Biochemist: The target is an HPr family phosphocarrier protein from Robinsoniella: MMMITMYIQLKSIDAIKEFVDVVSEIDGETELISGRYMIDAKSVIDIYSINLSGPVQLNIRMDHEYNLDRLRKFQVYPDDE

The starting antibody Fv, numbered sequentially along each chain: VH: EVQLVESGGGLVQPGGSLRLSCAASGFTSDSSVTHWVRQAPGKGLEWVGLIILGYGGAIYDPKFQDRATISADNSKNTAYLQMNSLRAEDTAVYYCARWQHYRLNYWGQGTLVTVSS VL: DIQMTQSPSSLSASVGDRVTITCRASRDVGRSLNWYQQKPGKAPKVLIYYASNLYEGVPSRFSGSGSGTDYTLTISSLQPEDFATYYCLQTYRDPFTFGQGTKVEIK

The predicted pose of the binder on its target:
Amino acid sequence: MMMITMYIQLKSIDAIKEFVDVVSEIDGETELISGRYMIDAKSVIDIYSINLSGPVQLNIRMDHEYNLDRLRKFQVYPDDE
Amino acid sequence: EVQLVESGGGLVQPGGSLRLSCAASGFTSDSSVTHWVRQAPGKGLEWVGLIILGYGGAIYDPKFQDRATISADNSKNTAYLQMNSLRAEDTAVYYCARWQHYRLNYWGQGTLVTVSS
Amino acid sequence: DIQMTQSPSSLSASVGDRVTITCRASRDVGRSLNWYQQKPGKAPKVLIYYASNLYEGVPSRFSGSGSGTDYTLTISSLQPEDFATYYCLQTYRDPFTFGQGTKVEIK
């Protein structure tokens, strides 16, 4: 079981839909952290309902390595921390 | 007290237009996604679309996209559904509803739209 | 678009009976599946979200199960107040789609 954590930024409905399509191909649990709540990153409707004005944390739990290159376009590094 | 109130229903002729309102009150959440769902008399529920109130983006069922516009007025915490080119099969109760964590947990009472000569 | 097929369309049962309603999706919906109850003249109310989670205040006689394309709502011991129409909703991808509904009548 591998655990990968990254921060992502989603600035448009098109970006949200593309992101969801990418994470939906991952055979594993994918979670976004929004305040106290974890939501399924594959759930497009829950992503529409969270605050996306800043970066959100993505957690991925998977059995084996996946190519995550398609996520890099969404990835950010919170550099004011 | 959390409330959603639809308004603007009524009788309209075929080919006409109507604008429905969904006023929200008592919500403390900054994130607001309002859904529109309709139900023809004696029939099932049908999703029309949604708007992200603060963000302003709208998403539609494709069957309505060329004649429906969902919009919002953030200062009034109100969402709108504009329907054009109305037909008899658009006769329905129109609900607005709010999405929180996996479900539509707040619904208005509905407003009836009747499309008839 | 994802089609949701509910079965049965209607049923009659006695108080105390176990009632099972099924919902089949035309593709995998990843447990993004809700169940709603609607009584005549009223707005729907959520019962079950994310396939199996019971919403606050909903009686424990209601339960949900399933994954992939096949989902089930169960009422373990039917009560007179459970007379209603029940809908599934897939929330996996827009356009979000309801099943056609299941009317439950009490004998």

Structural biologist: Every structure here is computed, and every verdict on binding is a prediction from a modeled interface, not a measurement.

Biochemist: Could heavy W99K + light R93Y strengthen binding?

Structural biologist: No, predicted binding falls sharply. In the starting design, heavy W99 in CDR-H3 packs against target I45 and hydrogen-bonds to D46, while light R93 in CDR-L3 hydrogen-bonds to target S24 and the K42 backbone. The variant has no reliable placement. A charge beside greasy I45 may be costly, but either substitution could be responsible.

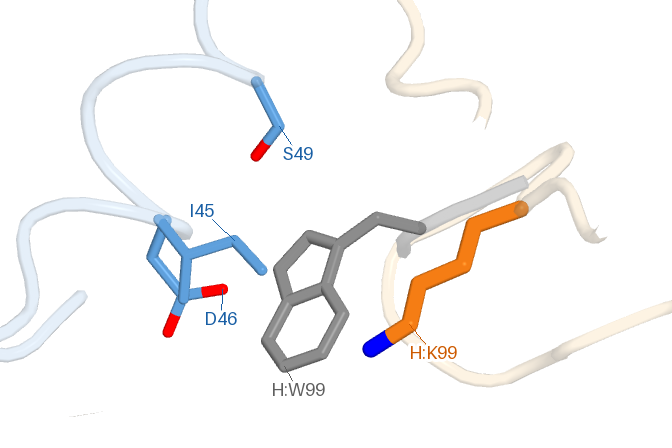
Heavy W99K overlaid on the earlier pose near target I45, D46 and S49, with the old side chain gray, the new one orange and target residues blue. Only one of the repeated predictions is pictured each time, with dashes for its possible hydrogen bonds; the text goes by what most predictions agree on, which may be fewer bonds.

Biochemist: Is binding impaired by heavy Y102H + light R93W?

Structural biologist: Yes, severely, in the prediction. Heavy Y102 in CDR-H3 hydrogen-bonds to the target's D40 backbone and, through its own backbone, to D46. Histidine has less reach, and tryptophan lacks the flexible charged arm of light R93. Without a trustworthy pose, their effects cannot be separated.

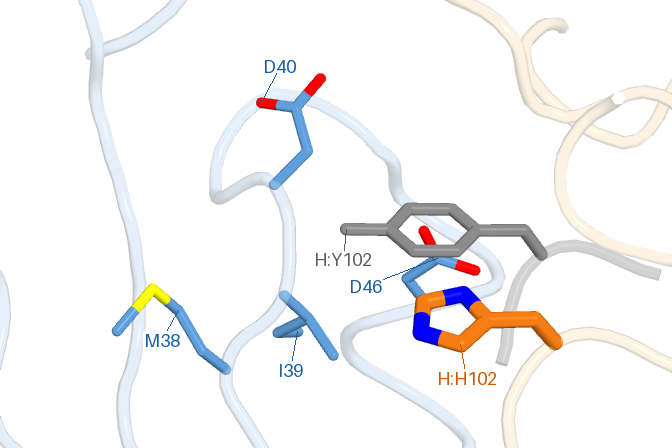
Heavy Y102H beside target M38, I39, D40 and D46.

Biochemist: Is heavy L50P a gain, a loss or neutral?

Structural biologist: A large predicted loss. This CDR-H2 leucine rests against target Y48, and the variant finds no convincing pose. Proline probably shortens that hydrophobic contact and may distort the backbone.

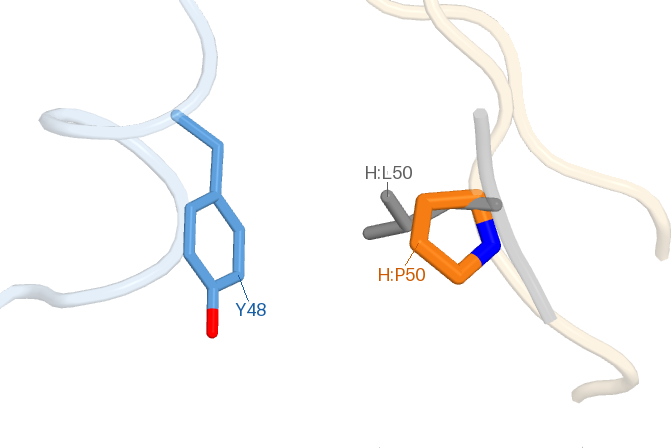
Heavy L50P overlaid on the earlier pose beside target Y48.

Biochemist: Is the binder improved by heavy I59F?

Structural biologist: It appears not; predicted binding worsens. Heavy I59 in CDR-H2 packs against target I13 and Y48. Phenylalanine is also hydrophobic, yet its placement is uncertain, suggesting that a broad ring fits less well than a compact branched side chain.

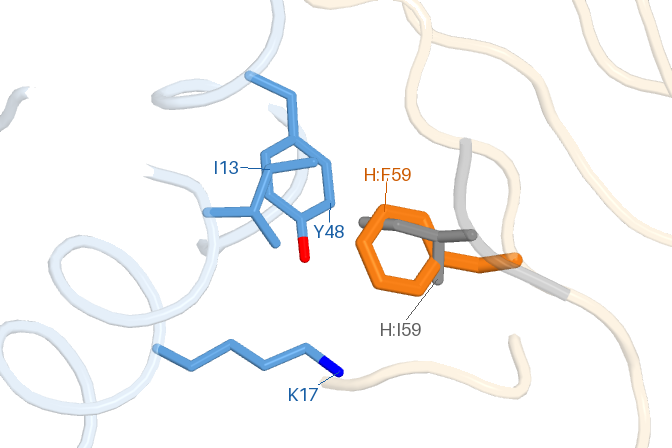
Heavy I59F near target I13, K17 and Y48.

Biochemist: Could heavy G57L + light S32A + light R93K boost binding?

Structural biologist: No, predicted binding is greatly reduced. Heavy G57 in CDR-H2 only grazes target I13, as light S32 in CDR-L1 does target S43, and no dependable pose emerges for the variant. Lysine keeps the charge of light R93 but not its forked hydrogen-bonding group. Every replacement of that arginine has fared badly, though always alongside other substitutions.

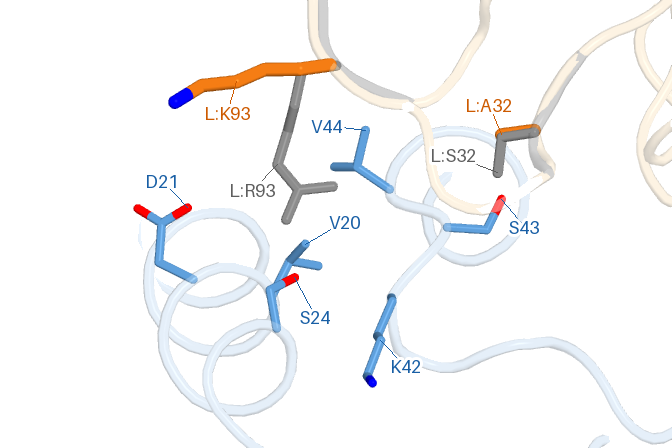
Light R93K + light S32A overlaid on the earlier pose near target V20, D21, S24, K42, S43 and V44.

Biochemist: Does light Y50P + light F96W impair binding?

Structural biologist: Yes, the predicted damage is large. Light Y50 in CDR-L2 hydrogen-bonds to target D40, and light F96 in CDR-L3 covers target V44 and I45. Proline removes the hydroxyl and tryptophan may crowd the patch, but the pose is too uncertain to tell.

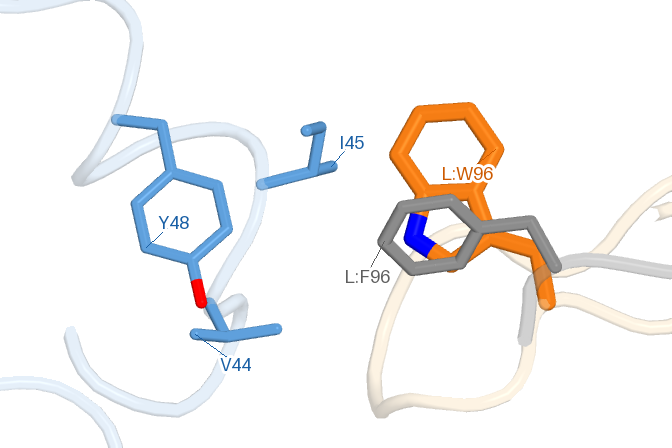
Light F96W beside target V44, I45 and Y48.

Biochemist: How would you label heavy G57E: gain, loss or neutral?

Structural biologist: A predicted gain, and it becomes the current lead. Where glycine hardly reaches target I13, glutamate packs against it, presumably through its methylene groups. Heavy S31 gains a hydrogen bond to the target's N51 backbone, and light R93 now leans on target V20. Heavy H35 loses its contact with target I45, and heavy W99 its bond to target D46, so the benefit may involve a broader resettling.

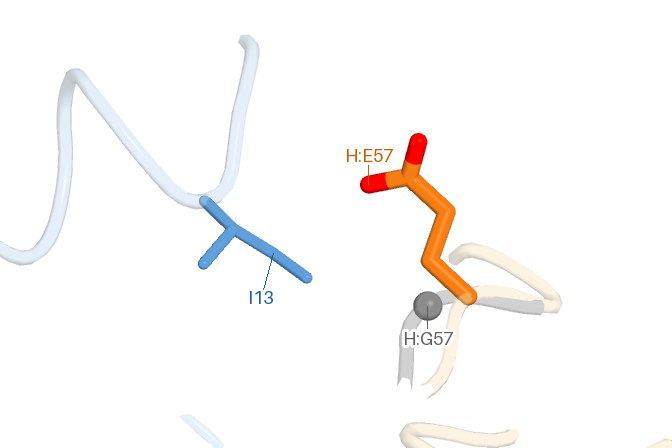
Heavy G57E beside target I13.

Biochemist: Does heavy Y55A improve on that?

Structural biologist: It appears not; predicted binding hardly changes, so tyrosine stays. This CDR-H2 residue hydrogen-bonds to the target's L10 backbone and packs against K11, I16 and L52. Alanine keeps none of that; heavy S31 also loses its bond to target N51, and heavy Y102 its packing on target D46. The contacts do not explain why this costs so little.

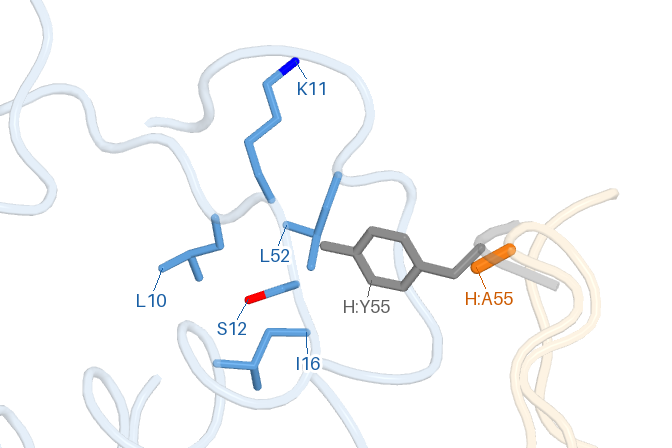
Heavy Y55A near target L10, K11, S12, I16 and L52.

Biochemist: Could heavy I52V + light S32H + light T91V tighten binding?

Structural biologist: Yes, it is predicted to, and all of them enter the current lead. Heavy V52 in CDR-H2 keeps isoleucine's contacts with target I13 and Y48. Light H32 reaches target S43, where serine has no stable contact. Light V91 in CDR-L3 still meets target I45, with a methyl replacing a hydroxyl, which plausibly suits that nonpolar neighbor. Heavy Y55 extends onto target S12 and I13, and heavy W99 regains its bond to target D46, while heavy S31 loses its bond to target N51. No substitution can take the credit alone.

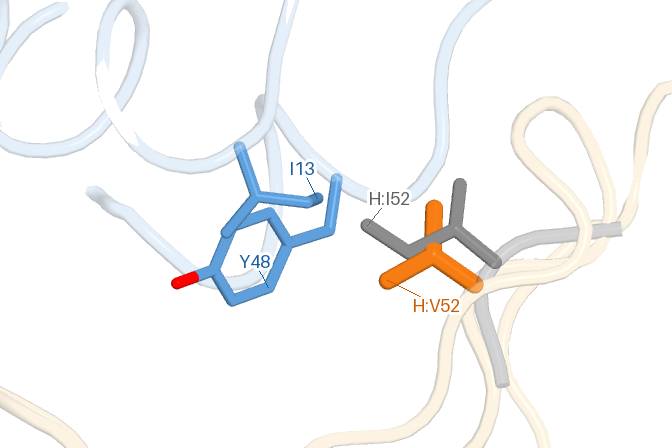
Heavy I52V beside target I13 and Y48.

Biochemist: Is binding hurt by heavy D30E + heavy V33L + light D94Q?

Structural biologist: Yes, it is predicted to weaken. In CDR-H1, heavy D30 packs against and hydrogen-bonds to target Y37, whereas the longer glutamate makes no lasting contact. Heavy L33 adds target I45 to valine's contacts with Y48 and S49. In CDR-L3, light Q94 keeps the hydrogen bond to target Y48 but forfeits the salt bridge to K17. The polar losses may outweigh the extra packing.

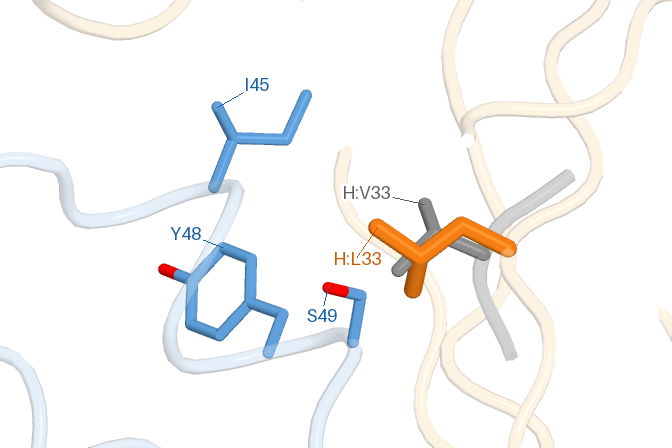
Heavy V33L near target I45, Y48 and S49.

Biochemist: Gain, loss or neutral for heavy W99F + light G30R?

Structural biologist: Neutral in the prediction, so neither is kept. Heavy F99 still packs against target I45 but cannot hydrogen-bond to D46. In CDR-L1, where glycine has no steady partner, light R30 forms a salt bridge with target E25 and a hydrogen bond to the S24 backbone. The changes may offset each other, or each may matter little.

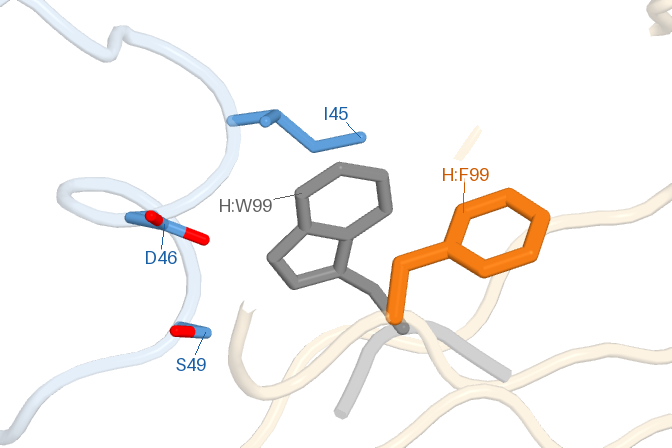
Heavy W99F near target I45, D46 and S49.

Biochemist: Is the current lead improved by heavy H101E + light G30R?

Structural biologist: It appears not; modeled binding worsens. Neither original residue holds the target steadily in the current lead. Now heavy E101 in CDR-H3 sits near target D46 and light R30 near target K42, both like-charge pairings, and heavy W99 loses its bond to target D46. Repulsion is plausible in this pose, though the same arginine finds a favorable partner in the previous trial.

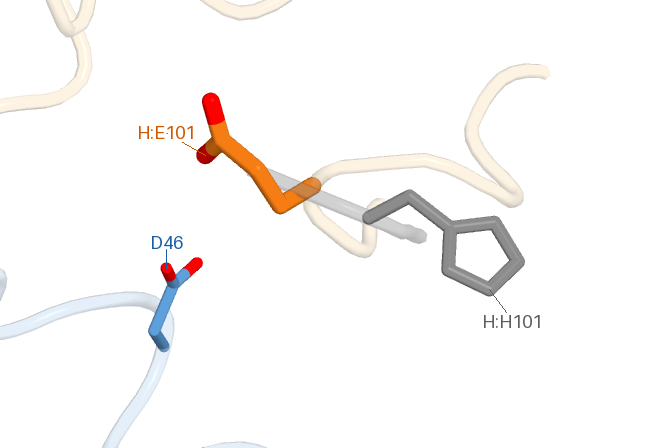
Heavy H101E beside target D46.

Biochemist: Might heavy Y55T + light Y92W + light F96G boost binding?

Structural biologist: No, predicted binding drops steeply. Heavy T55 merely brushes target K11, giving up tyrosine's broad footprint. Light W92 in CDR-L3 packs against target K42 and S43, whereas tyrosine only skims S24 and V44. Light G96 leaves target V44 and I45 altogether. Light R93 gains packing on target V44 but loses a salt bridge to D21, and heavy E57 gains a bond to the target's I13 backbone. Since alanine is tolerated at heavy 55 in an earlier lead, I suspect the missing light F96 ring, though nothing isolates it.

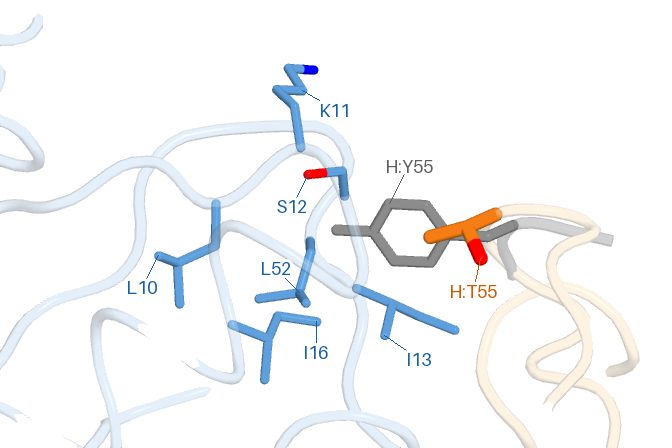
Heavy Y55T near target L10, K11, S12, I13, I16 and L52.

Biochemist: Is binding impaired by heavy Y102Q + light D94A?

Structural biologist: Yes, according to the prediction. The backbone of heavy Y102 hydrogen-bonds to target D46, which glutamine scarcely contacts, so the ring may help position the loop. Light A94 loses both the salt bridge to target K17 and the hydrogen bond to Y48. Either loss could matter.

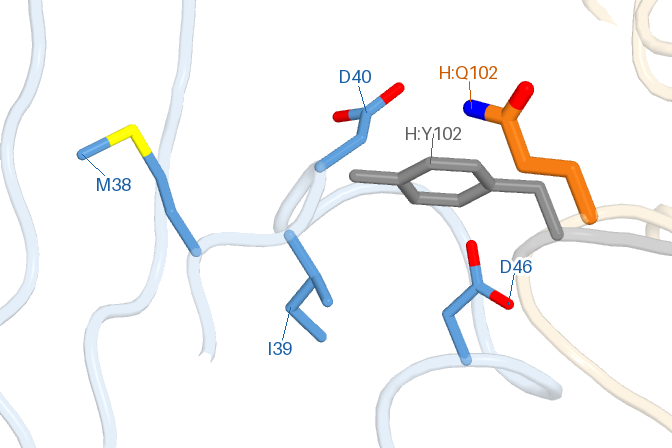
Heavy Y102Q near target M38, I39, D40 and D46.

Biochemist: What label does heavy W99F + heavy H101E get?

Structural biologist: A predicted gain, and both join the current lead. Heavy F99 keeps the packing on target I45 and gives up the bond to D46. Unlike the disengaged histidine, heavy E101 hydrogen-bonds to target S43 and, through its backbone, to D46. Heavy Q100 now packs against and hydrogen-bonds to target S49. Neither substitution yields a gain when paired with light G30R, so perhaps the smaller ring lets CDR-H3 settle where glutamate finds partners.

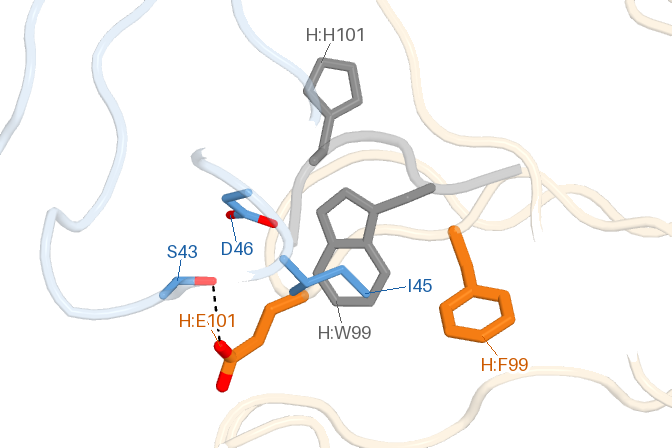
Heavy H101E + heavy W99F near target S43, I45 and D46, with the old binder overlaid on the new pose.

Biochemist: Which design comes out best overall?

Structural biologist: That one, with a confidently modeled interface and far better predicted binding than the start. It carries heavy I52V + G57E + W99F + H101E and light S32H + T91V.

Its sequence: VH: EVQLVESGGGLVQPGGSLRLSCAASGFTSDSSVTHWVRQAPGKGLEWVGLIVLGYGEAIYDPKFQDRATISADNSKNTAYLQMNSLRAEDTAVYYCARFQEYRLNYWGQGTLVTVSS VL: DIQMTQSPSSLSASVGDRVTITCRASRDVGRHLNWYQQKPGKAPKVLIYYASNLYEGVPSRFSGSGSGTDYTLTISSLQPEDFATYYCLQVYRDPFTFGQGTKVEIK

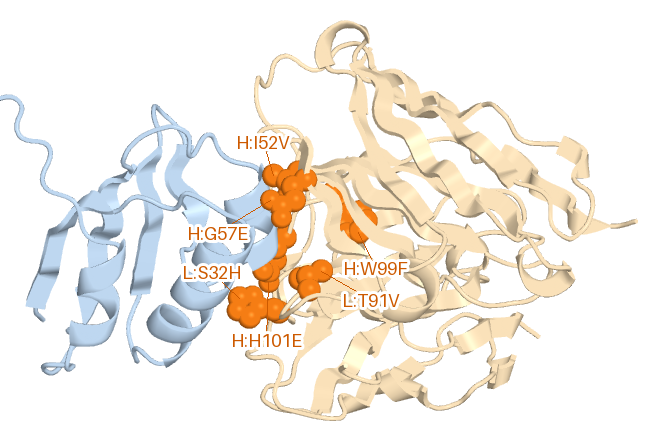
The whole final complex, with the target pale blue, the binder pale orange and side chains that differ from the start as orange spheres.

Biochemist: So what does this target want from a binder?

Structural biologist: The predictions favor close hydrophobic packing on its helical residues. Target I13 and Y48 take compact aliphatic side chains, with heavy V52 and I59 meeting both and heavy V33 and L50 meeting Y48. Heavy E57 adds reach toward target I13. Target I45 takes heavy F99 and H35 with light V91 and F96, the last also covering target V44.

Around that core, they favor matched polar partners: acidic light D94 for target K17 and Y48, arginine at light 93 for target D21 and S24, and heavy Q100, E101 and Y102 for hydrogen bonds to target S49, S43, D40 and D46. Heavy Y55 touches a lot but seems less essential.

They disfavor proline at heavy 50 and a phenylalanine ring at heavy 59. From combined substitutions, and so less certainly, they also discourage lysine at heavy 99, resizing light F96, replacing heavy Y102, light R93 or light D94, and leaving like charges facing each other without other partners.